The surface that this antibody Fv covered on gamma-aminobutyric acid receptor-associated protein-like 2 had two main parts. A helix near the C-terminus displayed aromatic and aliphatic side chains around an arginine. Beside it, a strand bearing a phenylalanine led into a largely polar loop.

Target sequence: MKWMFKEDHSLEHRCVESAKIRAKYPDRVPVIVEKVSGSQIVDIDKRKYLVPSDITVAQFMWIIRKRIQLPSEKAIFLFVDKTVPQSSLTMGHALREGKKMKMDYLYVAYSGENHFWLLRAIAG

Starting heavy chain (HC) and light chain (LC): VH: QVQLVQSGAEVKKPGSSVKVSCKASGGTFTNYVISWVRQAPGQGLEYLGWIFLDQLITKYNEKFKGRVTITADKSTSTAYMELSSLRSEDTAVYYCARKILTMDPHKNENYWGQGTMVTVSS VL: DVVMTQSPLSLPVTLGQPASISCRSSQSLVDDDGDNYLYWFQQRPGQSPRRLIYKASNRSSGVPDRFSGSGSGTDFTLKISRVEAEDVGVYYCMQALQFPLTFGQGTKLEIK

Folding the sequences together gives this model.
């Protein structure tokens, strides 16, 4: 997965910015949301989010669905560290579970059901 | 250790339905995809569809659209595949397979059930 | 649907000798990132299928290194460097570039 946010900003800049945000809002998680490369699902128009740590992945998924105006019959999948997390996990827990760089943003990728990534994930 | 245990063999008449179960033991049930694949006697493998257990999201092979339904019960860690309007060509061994939904090559495990023979005969 | 064609369909092999199985797809299995979405499965007699190779050339966990996959685009090969008695069974290729996932007809490997 290629992250446009990582292409646009150095690791140092991302970590400094994320650390400042977390210091100012200790009950929030700074999140970057991007579409999985090559996915046919609608691109999101906003990639930076400041999310309460106590909402679930399911609640955040609902926010993304609304942002991209995804019809109710269409599936969306969220990825943290290349893996689809349990939807009952809180965003604060997802930050601890999926993050390799302690000070960086939490990175969440999304995709639909009719995309190459889904077949890759199912087949391996 | 993860095991997928399927329900027993079934003999069915044409026009009826069959529902095959796939019970997962070990590990977490909810963050996996269960795929269903069949194998007619003396023939190769044919993909039916899948279910993502956490959100109960499904996708079906268009060949079987309208006849196949895949469901799951999180409380019993069991996935189900129901095939309706059975024909003699539906005679096959039906397999479930489980995979974590990931792009990480280090989490790339794949497990299969033992298979369920479904015989459709008049 | 993508059609997968295997050859040979029957492969008698002397114990300890190499074996080679060919798989061809009706269209390229390469995606935009250069990966080949071709998979190899083994089905031993009376058992469920087991994935051997993913993305054309990567061995699954627990698969002996005598198994290797190669190829690109539409032409793929599974090789067994020295066939052992436990290798008897049917081998299937599968594509995962397009849904539905589709399999080859199978190659039955037997010891002469």
């Amino acid at each position: 997965m290629k992250w446009m946010f990582k292409e646009d900003h150095s690791l140092e800049h991302r970590c400094v910015e994320s650390a400042k945000i977390r210091a100012k809002y200790p009950d929030r998680v700074p999140v970057i949301v991007e579409k999985v490369s090559g996915s046919q699902i609608v691109d999101i128009d906003k990639r930076k989010y400041l999310v309460p740590s106590d909402i679930t992945v399911a609640q955040f998924m609902w926010i993304i669905r609304k942002r991209i105006q995804l019809p109710s019959e269409k599936a969306i999948f969220l990825f943290v560290d290349k893996t689809v997390p349990q939807s009952s996990l809180t965003m604060g827990h997802a930050l601890r579970e999926g993050k390799k760089m302690k000070m960086d943003y939490l990175y969440v990728a999304y995709s639909g059901e009719n995309h190459f990534w889904l077949l890759r994930a199912i087949a391996g | 250790q993860v095991q997928l245990v399927q329900s027993g063999a079934e003999v069915k008449k044409p026009g009826s339905s069959v529902k095959v179960s796939c019970k997962a033991s070990g590990g977490t049930f909810t963050n996996y995809v269960i795929s269903w694949v069949r194998q007619a006697p003396g023939q190769g493998l044919e993909y039916l569809g899948w279910i993502f257990l956490d959100q109960l999201i499904t996708k079906y092979n268009e060949k079987f659209k309208g006849r196949v339904t895949i469901t799951a019960d999180k409380s019993t860690s069991t996935a189900y595949m129901e095939l309706s309007s059975l024909r003699s060509e539906d005679t096959a061994v039906y397999y479930c397979a489980r995979k974590i939904l990931t792009m990480d090559p280090h989490k790339n495990e794949n497990y299969w059930g033992q298979g369920t023979m479904v015989t459709v005969s008049s | 649907d993508v059609v997968m064609t295997q050859s040979p369909l029957s492969l008698p092999v002397t114990l300890g000798q190499p074996a080679s199985i060919s798989c061809r797809s009706s269209q390229s299995l390469v995606d935009d990132d250069g990966d080949n979405y071709l998979y190899w499965f083994q089905q031993r007699p009376g058992q469920s299928p087991r994935r051997l190779i993913y993305k054309a050339s990567n061995r699954s966990s627990g698969v002996p290194d005598r198994f290797s996959g190669s190829g690109s685009g539409t032409d793929f090969t599974l090789k067994i460097s020295r066939v052992e008695a436990e290798d008897v069974g049917v081998y299937y290729c599968m594509q995962a570039l397009q849904f539905p996932l589709t399999f080859g007809q199978g190659t039955k490997l037997e010891i002469k």

All structures and outcomes described here came from computation, not measurement. Numbering is sequential along each chain, and residues without an HC or LC label belong to the target. Each variant was made from, and compared with, the best design so far, called the incumbent.

With HC D54L, in CDR-H2, predicted affinity was lower. The aspartate had hydrogen-bonded to the backbone and side chain of Ser87 in the target's polar loop. Leucine is similar in size, but its side chain cannot accept hydrogen bonds, which probably explained the decline. The variant could not be placed reliably on the target, so the leucine's contacts remained unknown.

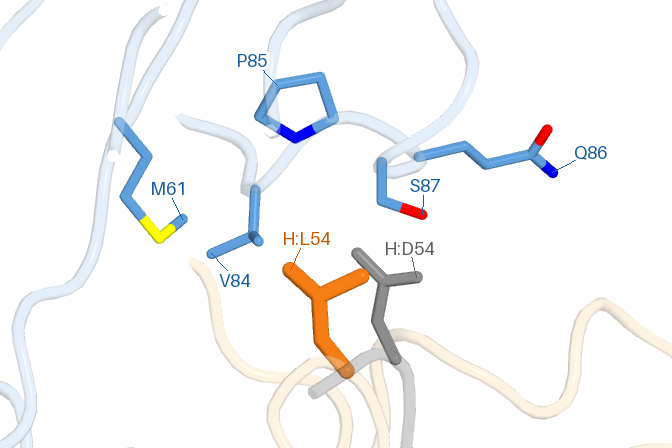
HC D54L near Gln86 and Ser87, with the old side chain in gray, the new one in orange and target residues in blue. Throughout, dashed lines are the polar contacts of just the one model drawn; only those that persist from model to model count as bonds in the text.

HC L101Y, in CDR-H3, made the modelled interface deteriorate sharply. The leucine had bridged both parts of the site, touching Phe77 and Val84 on one side and Leu118 and Ala121 on the other, while its backbone hydrogen-bonded to that of Val84. No dependable structure emerged for the variant, but the longer, rigid tyrosine and its hydroxyl plausibly fitted poorly among these nonpolar neighbours.

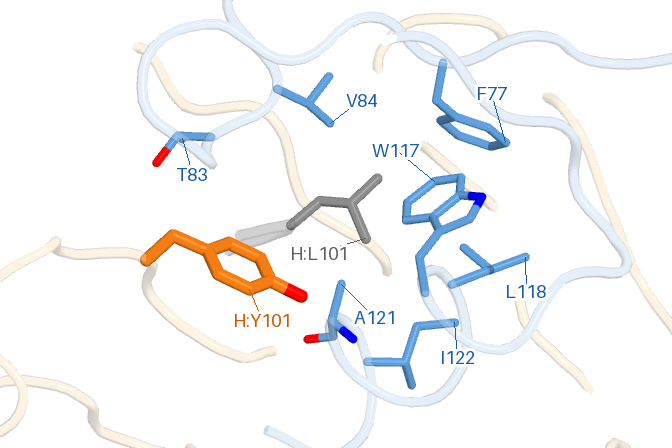
HC L101Y laid onto the earlier design's pose, with Phe77, Val84, Leu118 and Ala121.

HC K99M, in the same loop, was expected to reduce affinity greatly. The lysine had rested against Ile122 of the target helix, and the methionine variant had no trustworthy pose. Methionine preserves much of lysine's length and nonpolar surface, so the result suggested a role for the charged amino group that this contact alone did not reveal.

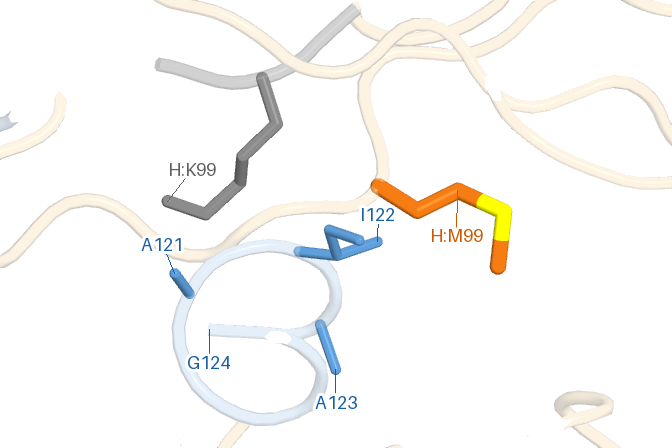
HC K99M overlaid on the earlier design's pose, beside Ala121, Ile122, Ala123 and Gly124.

The modelled interface improved with HC F29D, in CDR-H1, and this variant became the incumbent. The phenylalanine had made no consistent contact with the target, whereas the aspartate hydrogen-bonded to Gln86, whose amide is a natural partner for a carboxylate. Elsewhere, HC Gln55 gained contact with Phe77, and HC Met103 with Val80 and Ala94. HC Asp54 lost its bond to the Ser87 side chain, and HC Leu101 lost its Phe77 contact and its backbone bond to Val84. The benefit may therefore have reflected a wider adjustment as well as the new bond.

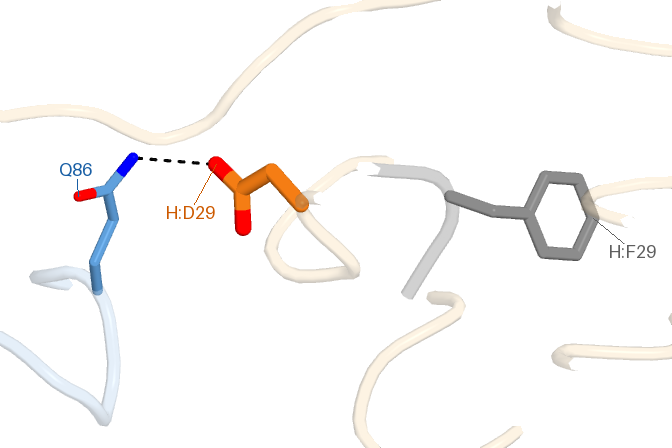
HC F29D beside Gln86, with the old binder laid onto the new pose.

HC F52M, in CDR-H2, left predicted affinity essentially unchanged and was not kept. The phenylalanine had lain against Phe77, while the more flexible methionine reached Val84 and Leu118. HC Thr30 and HC Asp54 gained contacts in the polar loop, but HC Gln55, HC Leu101 and HC Met103 each lost some packing. Gains and losses apparently balanced.

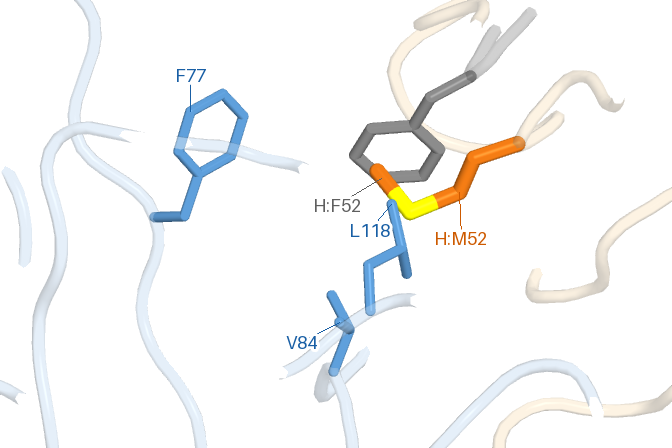
HC F52M among Phe77, Val84 and Leu118.

For LC A96S, in CDR-L3, the modelled interface was neither better nor worse, and the incumbent stayed. Alanine had only grazed Arg120 and Ala123, and serine did the same while also brushing Leu119. This loosely engaged position seemed to accommodate either small side chain.

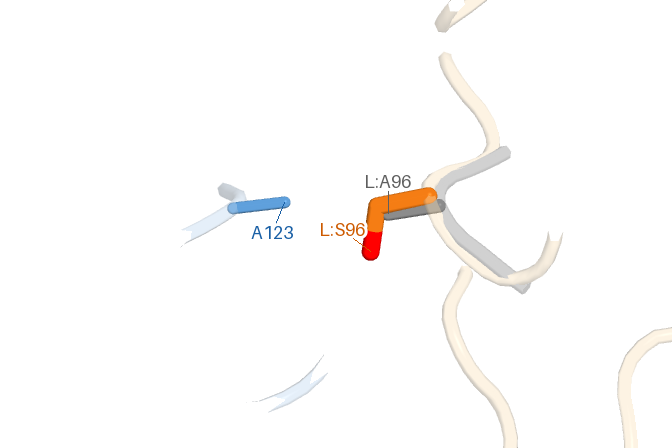
LC A96S next to Ala123.

Predicted affinity was lower after HC T102V, in CDR-H3. In the incumbent, the threonine had made only glancing contact with Thr83 and Val84, and valine merely skimmed Thr83. These contacts did not explain the decline. Because the two side chains are nearly identical in shape, loss of the hydroxyl beside a polar loop was a reasonable suspect.

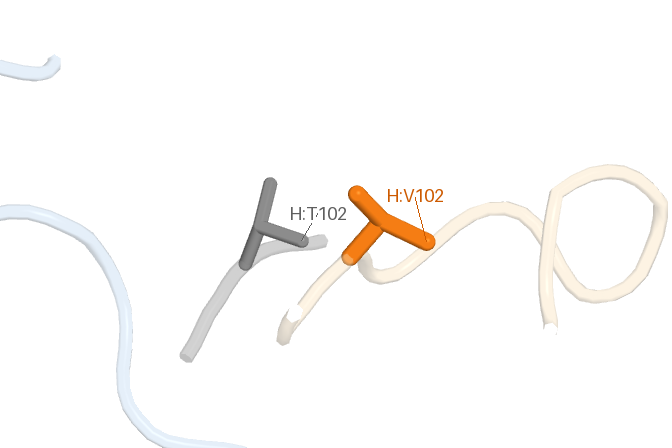
HC T102V, with no target residue close enough to be drawn.

HC L101I was expected to reduce affinity. Both isomers sat against Val84 and Ala121, so a change of partners could not account for the difference. Isoleucine branches closer to the backbone, which may have compromised the fit or the conformation of the loop. Together with the tyrosine result, this suggested that the position depended on shape as well as hydrophobicity.

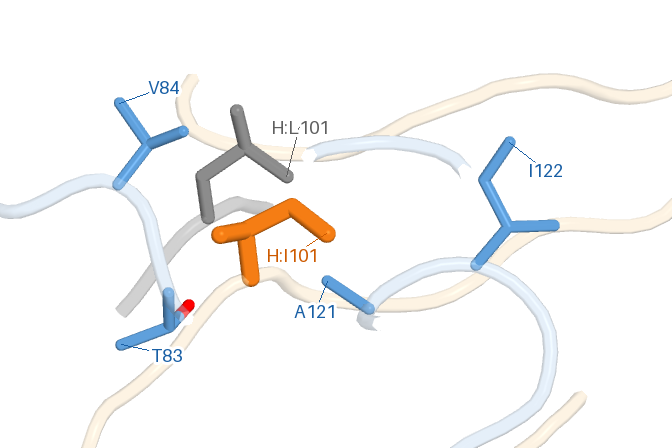
HC L101I with Thr83, Val84, Ala121 and Ile122.

LC D32I, in CDR-L1, gave higher predicted affinity and was carried forward alongside HC F29D. The aspartate had scarcely reached Met1 and Lys2, whereas isoleucine settled against Phe116 on the helix. An aliphatic side chain probably suited that aromatic ring better than a carboxylate, which is costly to remove from water. The binder also shifted on the target: HC Asp54 regained its hydrogen bonding with Ser87, while the contacts of HC Gln55 with Phe77 and of HC Met103 with Val80 and Ala94 disappeared.

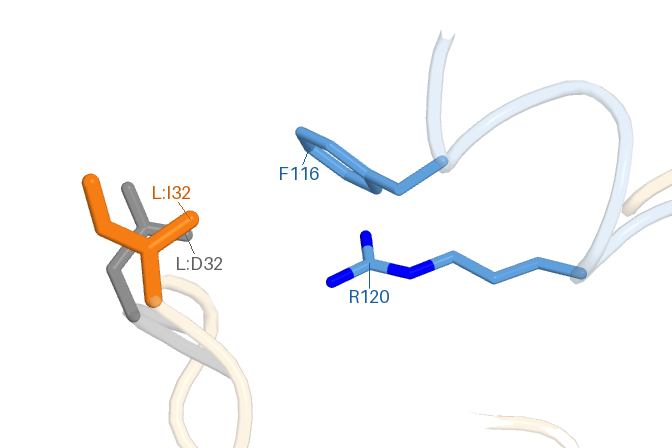
LC D32I near Phe116 and Arg120, with the old binder laid onto the new pose.

When HC L101Y was tried on this new incumbent, predicted affinity was again far lower. Here the leucine had been surrounded by Phe77, Val84, Leu118, Ala121 and Ile122, with its backbone bond to Val84 in place. The tyrosine variant once more could not be positioned with confidence. The same result in two backgrounds strengthened the inference that this pocket could not accommodate a phenol ring.

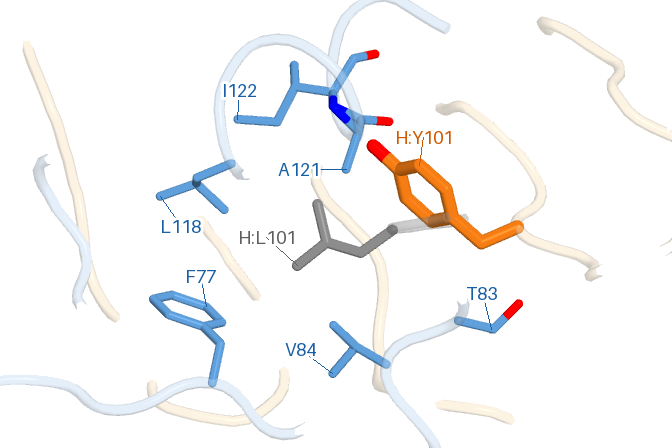
HC L101Y superimposed on the earlier design's pose, amid Phe77, Val84, Leu118, Ala121 and Ile122.

The modelled interface deteriorated with LC Y39N, in CDR-L1. The tyrosine had covered Ala123 and Gly124 at the target's C-terminus and hydrogen-bonded to the Gly124 backbone. Asparagine, although polar, was apparently too short to do the same and made only faint contact with Ala123. LC Arg51 also lost its bond to the Ala123 backbone, and HC Met103 its contact with Lys82. New packing by LC Lys55 on Gly124 and LC Ala96 on Ala123 did not compensate.

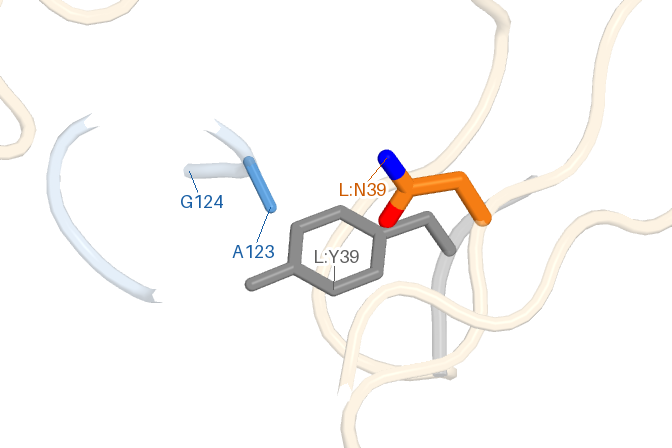
LC Y39N beside Ala123 and Gly124.

HC Q55R, in CDR-H2, was expected to enhance affinity and joined the mutations in the incumbent. The glutamine had leaned on Met61. Arginine preserved that contact and added a hydrogen bond to the backbone of Ile76. Its greater reach probably let the guanidinium group donate to a backbone carbonyl without giving up the existing packing.

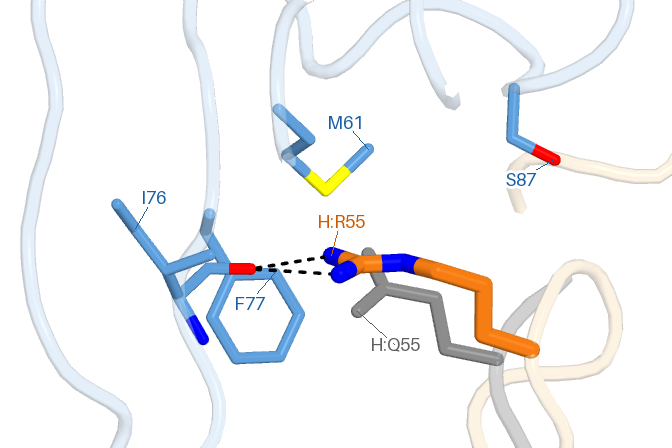
HC Q55R with Met61, Ile76, Phe77 and Ser87.

With HC K99V, predicted affinity was lower. In this incumbent, the lysine had both touched Ile122 and hydrogen-bonded to the backbone of Ala121. Valine kept only the Ile122 contact. In addition, HC Thr30 lost its backbone bond to Gln86, and HC Met103 came away from Arg120 and Ala121. Carbonyls at the C-terminal end of a helix are good partners for a positive charge, and the absence of that charge could explain why both valine and methionine fared worse than lysine.

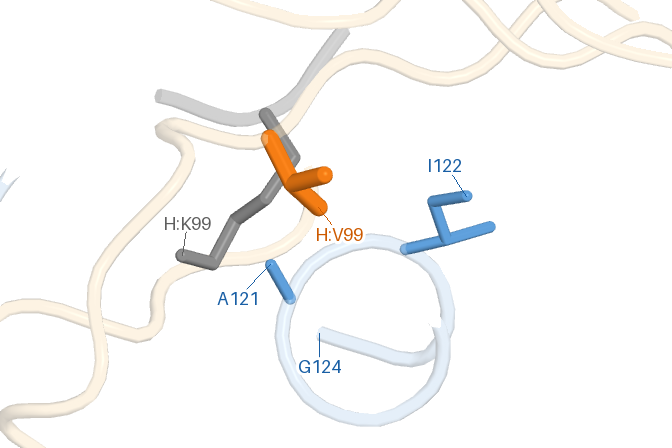
HC K99V near Ala121, Ile122 and Gly124.

HC H106K, in CDR-H3, made no appreciable difference to the modelled interface and was not retained. Neither histidine nor lysine engaged the target in a sustained way, consistent with a position that lay outside the interface despite belonging to a binding loop.

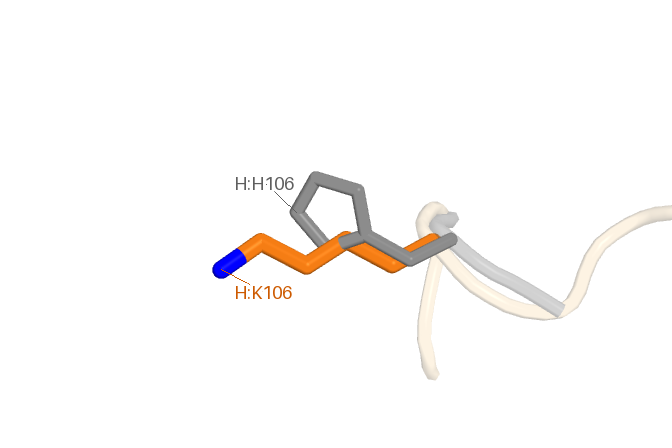
HC H106K, with no target residue near enough to appear.

HC D29T, in CDR-H1, caused the modelled interface to deteriorate. By this stage the aspartate was only in marginal contact with Gln86, as was the threonine that replaced it, so the local contacts offered little explanation. Farther away, HC Ile57 lost contact with Ala75, and HC Met103 with Arg120 and Ala121. Aspartate had now outperformed both phenylalanine and threonine, perhaps through its charge or an influence on how the loops sat.

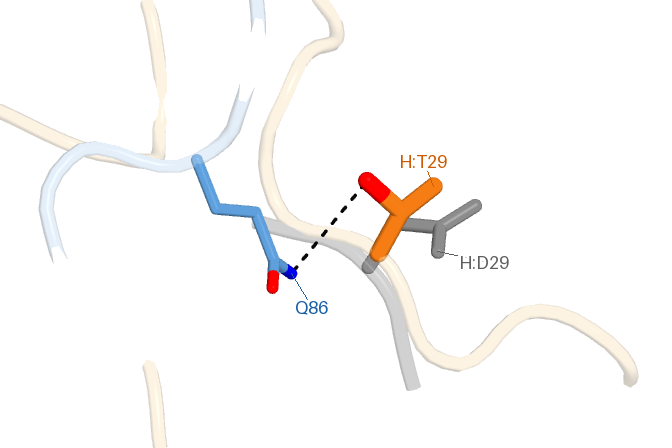
HC D29T next to Gln86.

The best design overall combined HC F29D, HC Q55R and LC D32I. Its predicted affinity was far higher than that of the start, and its interface was modelled with confidence.

Final sequences: VH: QVQLVQSGAEVKKPGSSVKVSCKASGGTDTNYVISWVRQAPGQGLEYLGWIFLDRLITKYNEKFKGRVTITADKSTSTAYMELSSLRSEDTAVYYCARKILTMDPHKNENYWGQGTMVTVSS VL: DVVMTQSPLSLPVTLGQPASISCRSSQSLVDIDGDNYLYWFQQRPGQSPRRLIYKASNRSSGVPDRFSGSGSGTDFTLKISRVEAEDVGVYYCMQALQFPLTFGQGTKLEIK

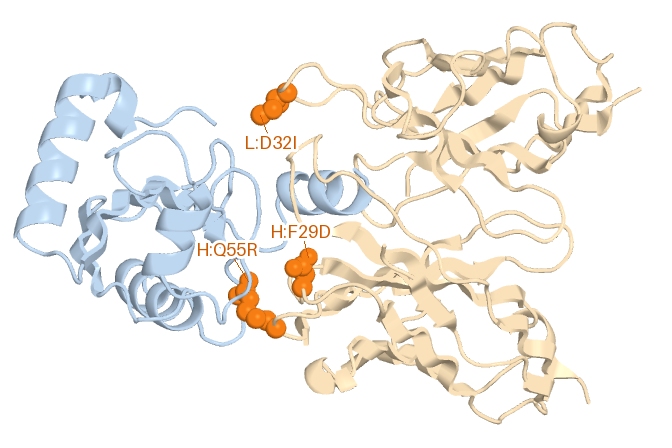
The whole final complex, with the target in pale blue, the binder in pale orange and the side chains that differ from the start as orange spheres.

Taken together, the predictions favored a closely fitted nonpolar centre surrounded by polar groups, many of them directed at the target's backbone. At the centre, HC Leu101, HC Trp50 and HC Phe52 covered the patch formed by Phe77, Val84, Leu118, Ala121 and Ile122. Leucine was preferred at HC position 101, whereas position 52 accepted either phenylalanine or methionine. Long hydrogen-bond donors were favored around this patch: HC Lys99 for Ala121, HC Arg55 for Ile76 and LC Tyr39 for Gly124.

Along the polar loop, the predictions favored small polar side chains, with HC Asp54 bonded to Ser87, HC Thr102 bonded to Lys82 and Thr83 in the final model, and HC Asp29 near Gln86. On the helix, LC Asp31 and LC Asp33 formed salt bridges with Arg120, although no variant tested them. Between them, isoleucine was preferred to aspartate at LC position 32, even though its Phe116 contact was not a firm feature of the final model. The changes to avoid, by these predictions, were tyrosine or isoleucine at HC position 101, nonpolar replacements at HC positions 54, 99 and 102, loss of the aspartate at HC position 29, and shortening of LC Tyr39.